User: What is the target?

Advisor: It is a DUF2249 domain-containing protein from Propionibacteriales, possibly just one domain of it.

User: The target sequence is: MATQLNLAKAPARHGGCGCGCGDASDATPELLASSLPKVVRHGAIIGGLTSMKPGQKVVLVVDHDPLPLLTQLNRVAPDALDLAYLERGPELFRLEFTRR
The starting binder, an 89-residue minibinder, is: SSSMSLIEQLERIIKILEKAAKEGKITEEQKELIEIGLGFAYIMKENGVITEEQFNRFYRLFKMVKNGNVKEGLKELKKLLKEVKKENQ

Modelled complex:
């Protein structure tokens, strides 16, 4: 049976929240790129990010600088998102996207 | 209320690919749009907008376009998308 995946609401892991998102007290949702099937990964990330309501935030977590994804995102949805690098390697990259 | 829906984003991708079909050949950048379109369809399936069967049809048709059968693949993609739009009115 297929489980519905809502990019704004990820299942909890260790002590993670499975229900509240966007809470300012350390509750910015994280999207682990590795949790998405590789064949649909870039499109699912882009679809999730561009489907956010204005002001919503998500942190994308990847193990390398995702420059190709950023190029694709700008091509598909120019000016839709603000980006801030919260962590920039060497082992982990954390990119905070905010829907304009 | 309104970012562009995933359905509208798929329509945009199909239009871009149709323009490329005039030459019967898709570029490497346009192959990336196929991957993006598949990702949009995947999210639609996970959110219940389309069924798993409809997702499998999107997957097969996008692969058809990627493999060079562009005109028939796009024709069937447009048909499938029209069915999805009608179901979500």
């Amino acid at each position: 049976m297929a489980t519905q995946l809502n990019l704004a609401k990820a299942p909890a892991r260790h002590g993670g929240c499975g229900c509240g998102c966007g809470d300012a007290s350390d509750a910015t949702p994280e999207l682990l790129a590795s949790s998405l099937p590789k064949v649909v990964r870039h499109g699912a990330i882009i679809g999730g990010l561009t489907s956010m309501k204005p002001g919503q935030k998500v942190v994308l977590v990847v193990d390398h600088d995702p420059l190709p994804l950023l190029t694709q995102l700008n091509r598909v949805a120019p000016d839709a998102l603000d980006l801030a690098y919260l962590e920039r390697g060497p082992e982990l990259f954390r990119l905070e996207f905010t829907r304009r | 209320s309104s970012s562009m829906s995933l359905i509208e984003q798929l329509e945009r991708i199909i239009k871009i690919l149709e323009k490329a079909a005039k030459e019967g050949k898709i570029t490497e950048e346009q192959k990336e749009l196929i991957e993006i379109g598949l990702g949009f369809a995947y999210i639609m399936k996970e959110n219940g907008v389309i069924t798993e069967e409809q997702f499998n049809r999107f997957y097969r048709l996008f692969k058809m376009v990627k493999n060079g059968n562009v005109k028939e693949g796009l024709k069937e993609l447009k048909k499938l998308l029209k069915e999805v739009k009608k179901e979500n009115q």
Where is the site, and how is binding judged?

Advisor: The site spans the target's helical residues from His42 to Ser51, along with Gln72, Arg75 and Val76 and nearby loop residues such as Leu7 and Val40. All structures and binding changes here are computed predictions, not measurements. Each variant is compared with the parent sequence, the best design so far.

User: The starting binder cannot be placed reliably on the target, so its contacts are unknown. Would Tyr42Glu in its second helix, with Gly48Arg in a loop, disrupt predicted binding?

Advisor: Yes, predicted binding is disrupted. The placement stays uncertain, so no contact explains why.

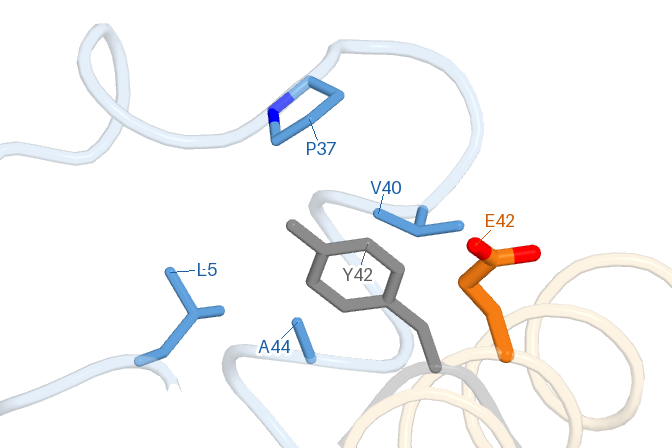
Tyr42Glu near target Pro37 and Val40, with the old side chain gray, the new one orange and target residues blue. Only one of the repeated predictions is pictured each time, with dashes for its possible hydrogen bonds; a bond that most other predictions lack is treated as absent in the text.

User: Label Glu32Ser with Ile36Tyr, both in the second helix, as a predicted gain, loss or neutral.

Advisor: A predicted loss. With no trustworthy pose, neither substitution can be singled out.

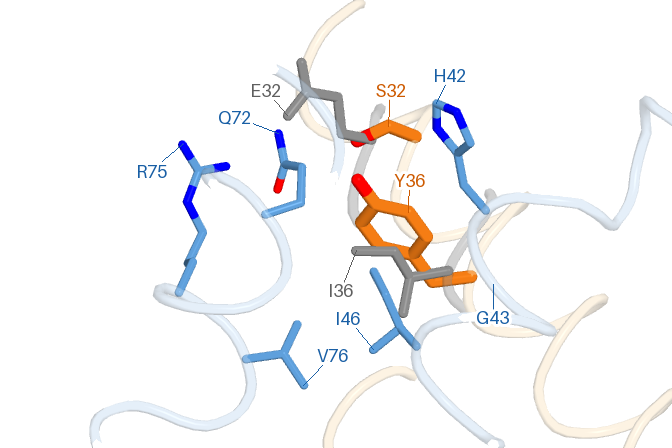
Ile36Tyr and Glu32Ser with target Ile46, Arg75 and Val76.

User: Does Ser2Met, at the start of the first helix, leave predicted binding intact?

Advisor: Yes, it is essentially untouched in the model. The binder still has no clear placement, and the parent sequence stays.

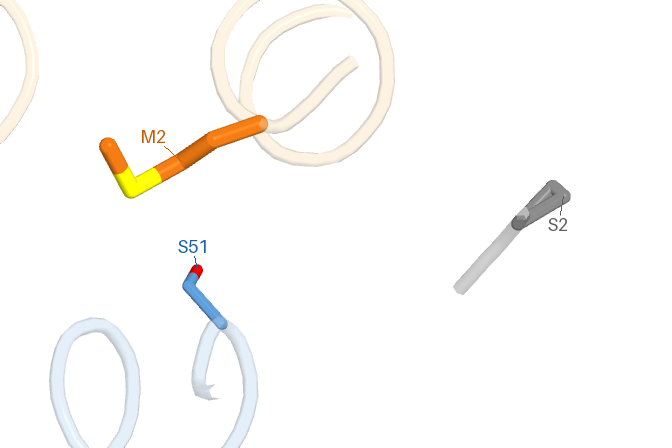
Ser2Met near target Ser51, with the old binder laid onto the new pose.

User: Up, down or flat: predicted binding after Tyr42Phe, plus Phe55Tyr in the third helix?

Advisor: Flat, as predicted. Both keep an aromatic ring, but the pose remains unresolved and neither is retained.

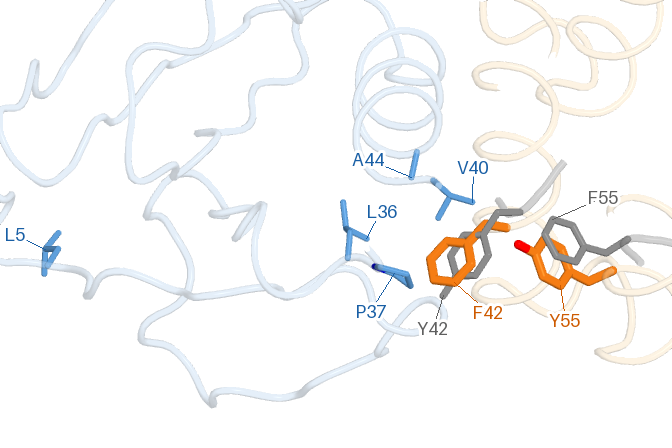
Tyr42Phe and Phe55Tyr with target Leu36, Pro37 and Val40.

User: Say we engineered Gly39Val into the second helix. Gain, loss or no real change?

Advisor: A predicted loss. There are no dependable contacts to consult, though a branched side chain may need room that glycine does not.

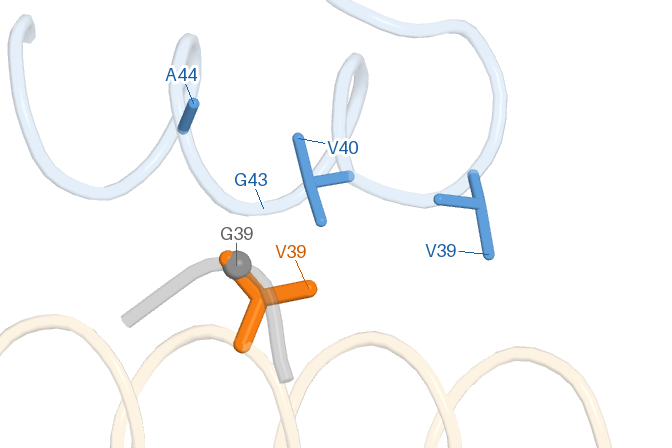
Gly39Val with target Val40, Gly43 and Ala44.

User: Would Glu35Asp with Ile36Arg, in the same helix, disrupt predicted binding?

Advisor: Yes, it weakens in the model, and the pose is still uncertain. Both replacements for binder Ile36 accompany a decline, but neither comes alone.

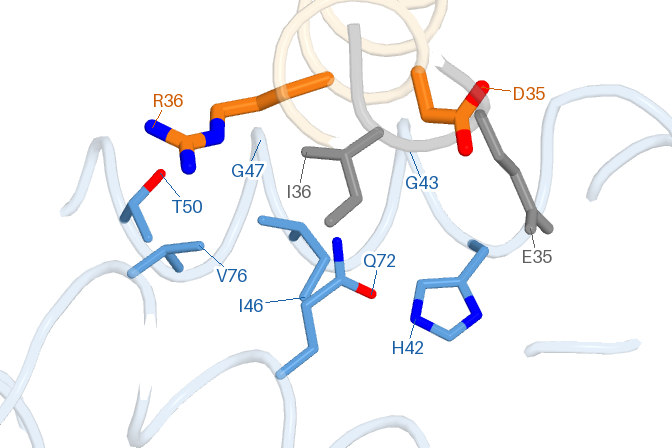
Ile36Arg and Glu35Asp with target Ile46, Gln72 and Val76.

User: How would you label Ile43Leu, also in the second helix: gain, loss or neutral?

Advisor: A predicted gain, and it becomes the parent sequence. The binder now has a credible pose, with its Leu43 against target Leu7, Ala44 and Gly47. Leucine branches farther from the backbone than isoleucine and suits helices better, which may help it settle on this nonpolar patch.

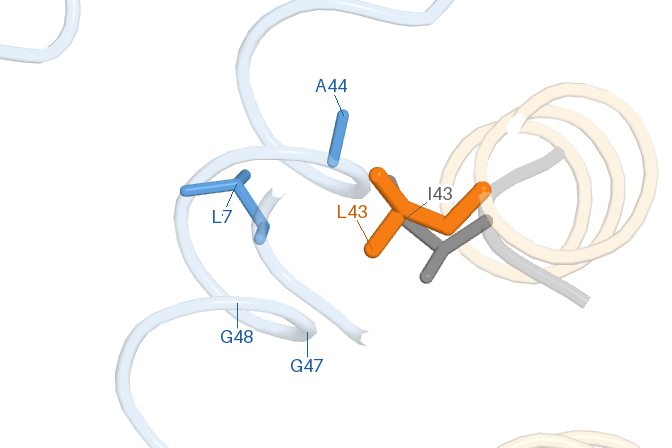
Ile43Leu with target Leu7, Ala44 and Gly47.

User: Binder Ser1 makes no lasting contact, and its Glu35 grazes target Val39 and Gly43. Does Ser1Asn with Glu35Arg leave predicted binding intact?

Advisor: No, predicted binding is impaired, and the pose becomes unreliable. The charge reversal is the likelier cause, being nearer the interface, but it is not isolated.

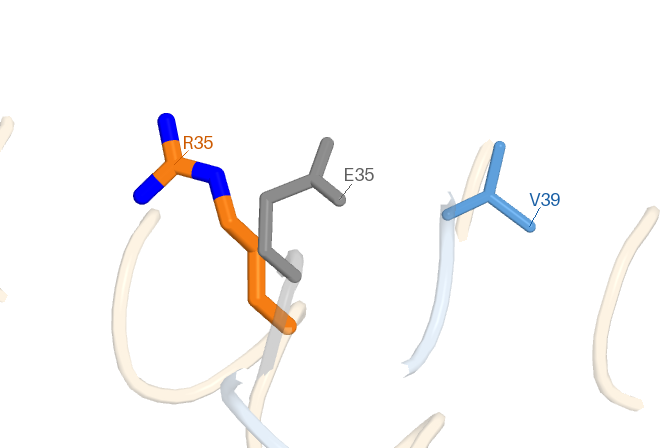
Glu35Arg near target Val39.

User: Binder Glu35 has those light contacts, while its Leu43 rests on target Leu7, Ala44 and Gly47. Up, down or flat after Glu35Ala with Leu43Gln?

Advisor: Sharply down in the prediction, with no dependable pose. A polar amide probably suits that nonpolar patch poorly, although losing the glutamate may contribute.

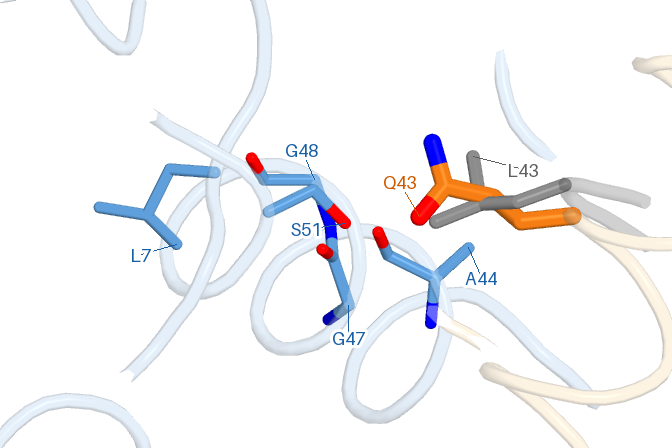
Leu43Gln with target Leu7, Ala44 and Gly47.

User: Binder Phe40 lies against target Ile46 and Gly47, a helical turn from the binder's Leu43 on its patch. Say we introduced Phe40Ile with Leu43Ala. Gain, loss or no real change?

Advisor: A large predicted loss, and again the placement dissolves. Alanine may be too short to cover the patch, but both side chains shrink, so the cause is unresolved.

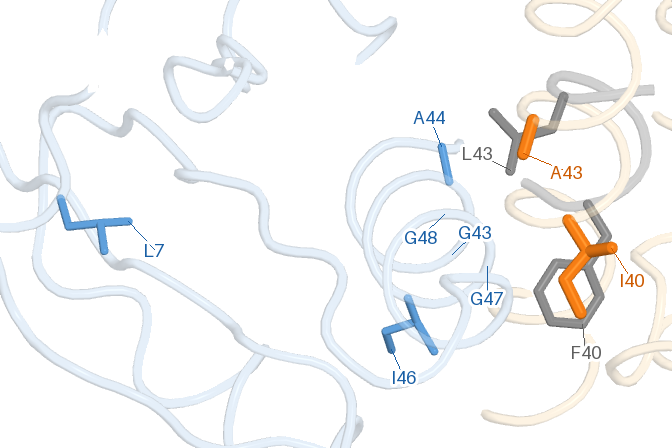
Leu43Ala and Phe40Ile with target Leu7, Ile46 and Gly47.

User: Binder Phe40 still meets target Ile46 and Gly47, and binder Glu46 has no consistent partner. Would Phe40Leu with Glu46Met disrupt predicted binding?

Advisor: No, it greatly enhances predicted binding, and both enter the parent sequence. The pose shifts. Binder Leu40 sits on target Gly47, which binder Leu43 leaves, while the new methionine finds no regular contact. The binder's Gln9 reaches target Ser51, its Glu35 hydrogen-bonds to target Gln72, and its Ile36 meets target Val76. The smaller leucine may let the helices seat better, though the methionine could also matter.

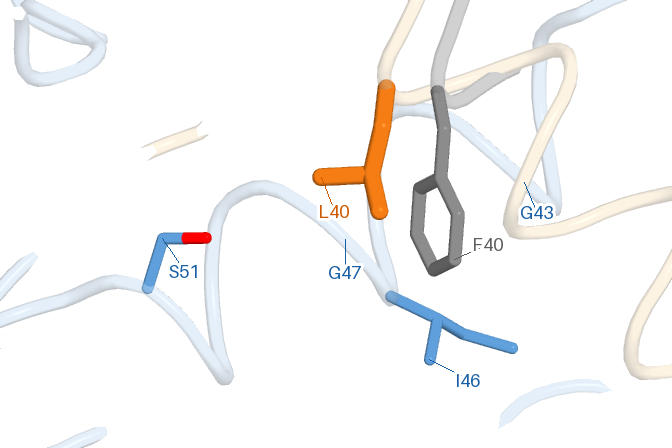
Phe40Leu with target Ile46 and Gly47.

User: Binder Ser5 brushes target Thr3 and Gln4, and binder Leu43 now contacts target Leu5 and Ala44. What label fits Ser5Ile with Leu43Tyr?

Advisor: A large predicted loss. Binder Ile5 skims target Thr50, and binder Tyr43 spreads over target Leu5, Leu7, Ala44, Gly47 and Gly48. The pose shifts and new contacts form, including a salt bridge from binder Glu29 to target Arg75, but the binder's Gln9, Glu35 and Leu40 lose their holds on target Ser51, Gln72 and Gly47. The bulky ring may push the binder out of register.

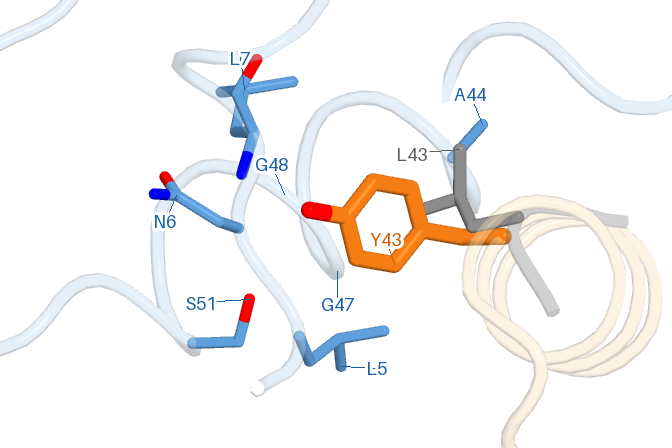
Leu43Tyr with target Leu5, Leu7, Ala44 and Gly47.

User: Binder Ser5 has the same faint contacts, and binder Leu38 just reaches target Val40. Does Ser5Ile with Leu38Lys leave predicted binding intact?

Advisor: Yes, essentially unchanged in the model, so the parent sequence stays. Binder Ile5 lies against target Ser51 and Lys53, and binder Lys38 only grazes target Val40. The binder's Phe55 and Tyr59 also reach that valine, but the hydrogen bond to target Gln72 goes, perhaps offsetting them. Since Ser5Ile is tolerated here, Leu43Tyr is the likelier cause of the previous drop.

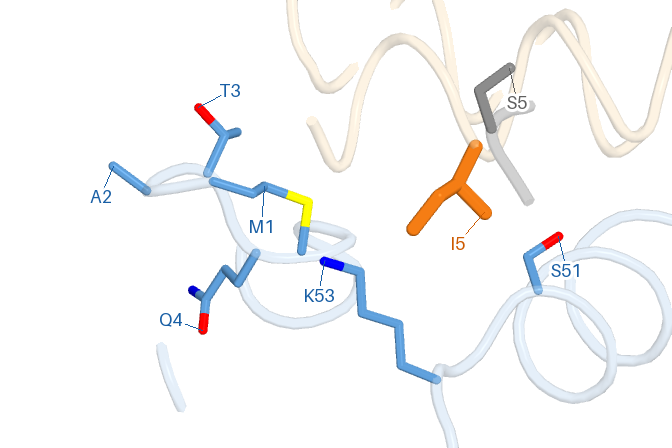
Ser5Ile with target Gln4, Ser51 and Lys53.

User: In the binder's first helix, Ser2 has no regular contact and Leu6 rests on target Leu5. Up, down or flat after Ser2Met with Leu6Phe?

Advisor: Up, in the prediction, and both are carried forward. The pose shifts, and both new side chains contact target Ser51, plausibly covering more of that helix's end. Ser2Met alone was neutral, but in a binder with no settled pose, so phenylalanine cannot take all the credit.

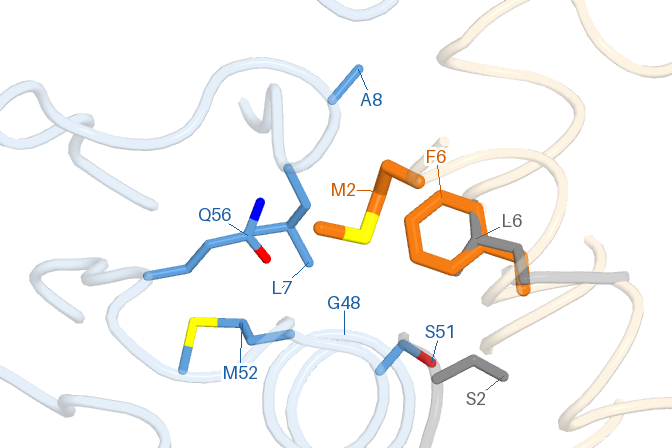
Ser2Met and Leu6Phe with target Leu7 and Ser51, with the old binder laid onto the new pose.

User: Binder Gln9 leans on target Ser51, and binder Leu38 now on target Val40. Suppose we made Gln9Asn with Leu38Ala. Gain, loss or no real change?

Advisor: A predicted gain, giving a new parent sequence. In an adjusted pose, binder Asn9 hydrogen-bonds to target Thr50, Ser51 and the backbone of Gly47. Binder Ser5 also meets target Ser51, while binder Ala38 keeps only slight contact with target Val40. The shorter amide seems well spaced for those polar groups, though the alanine may help the repositioning.

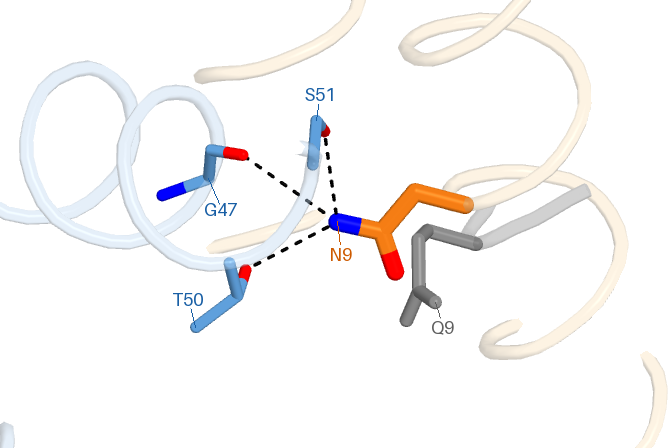
Gln9Asn with target Gly47, Thr50 and Ser51.

User: Binder Glu29 brushes target Arg75, and binder Lys45 has no stable partner. Would Glu29Val with Lys45Met disrupt predicted binding?

Advisor: No, predicted binding looks undisturbed, and neither is kept. Neither new side chain engages the target consistently, suggesting that both positions are peripheral.

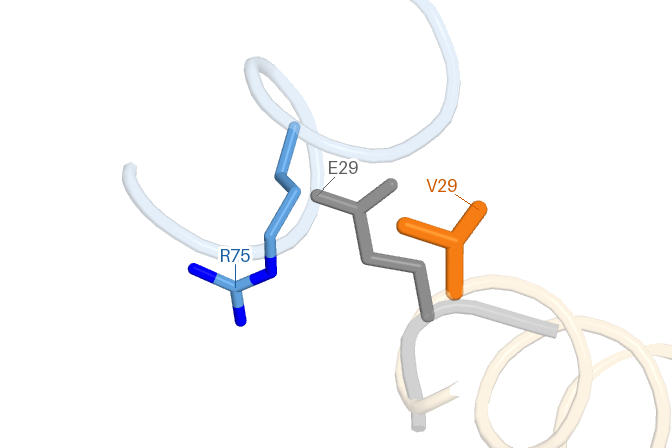
Glu29Val near target Arg75.

User: Binder Ser5 sits against target Ser51, and binder Glu29 still skims target Arg75. Is Ser5Ala with Glu29Val a gain, a loss or neutral?

Advisor: Neutral in the prediction, leaving the parent sequence as it is. Binder Ala5 keeps the contact with target Ser51, so the hydroxyl seems dispensable. Binder Val29 again has no lasting partner.

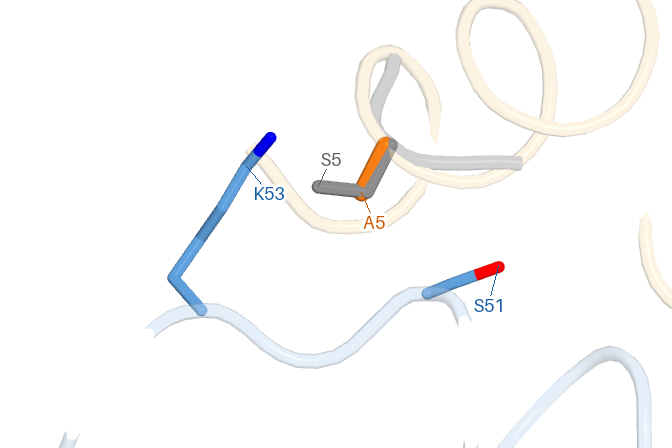
Ser5Ala with target Ser51 and Lys53.

User: Binder Met2 now lightly touches target Leu7, Gly48, Ser51 and Gln56, and binder Gly39 grazes target Val40, Gly43 and Ala44. Does Met2Tyr with Gly39Val leave predicted binding intact?

Advisor: No, predicted binding is severely impaired, and no reliable pose remains. Gly39Val was also unfavorable alone, so valine probably crowds the target helix, though tyrosine may add to the loss.

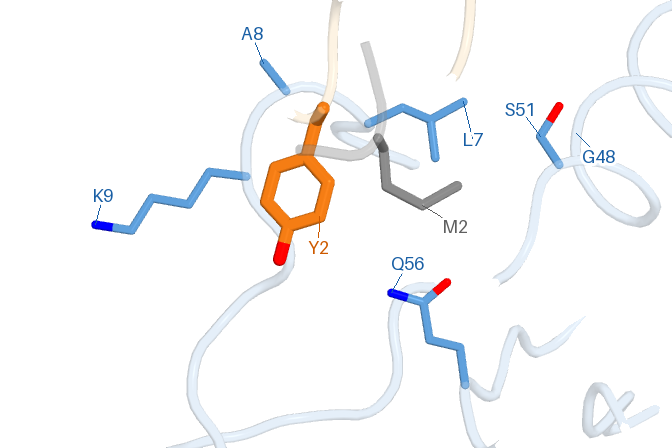
Met2Tyr with target Leu7, Ser51 and Gln56, with the variant laid onto the earlier design's pose.

User: Which design is best overall?

Advisor: The one carrying Ser2Met, Leu6Phe, Gln9Asn, Leu38Ala, Phe40Leu, Ile43Leu and Glu46Met. Its interface is confidently modelled, and its predicted binding is far better than the start's.
Its sequence is: SMSMSFIENLERIIKILEKAAKEGKITEEQKELIEIGAGLAYLMKMNGVITEEQFNRFYRLFKMVKNGNVKEGLKELKKLLKEVKKENQ

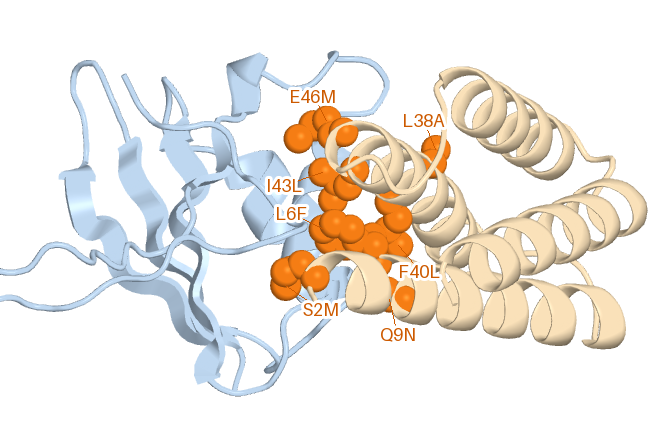
The whole final complex, with the target pale blue, the binder pale orange and side chains that differ from the start as orange spheres.

User: What does this target want from a binder?

Advisor: The predictions favor a nonpolar face on the binder's second helix, fitted to the target's glycine-rich helix. Binder Leu43 covers target Leu7 and Ala44, binder Leu40 sits on target Gly47, and binder Ile36 meets target Ile46 and Val76, with glycine at binder position 39 apparently allowing a close approach. Aromatic rings flank this core: binder Tyr42 on target Leu36, Pro37 and Val40, binder Tyr59 on target Val40, and binder Phe6 on target Leu7 and Ser51.

Around it, the predictions favor matched polar groups. Binder Asn9 hydrogen-bonds to target Gly47, Thr50 and Ser51, binder Glu35 to target Gln72, and binder Asn47 to the backbone of target Ala8. The binder's Glu8 and Glu32 form salt bridges with target Lys53 and Arg75, respectively, though their contributions are not isolated.

Binder positions 5, 29 and 45 look tolerant. The predictions disfavor valine at binder position 39 and isoleucine in place of leucine at 43. Less certainly, since these changes come in pairs, they argue against polar, tiny or bulky residues at 43, replacing the binder's Glu35 or Ile36, and an acidic residue at 42.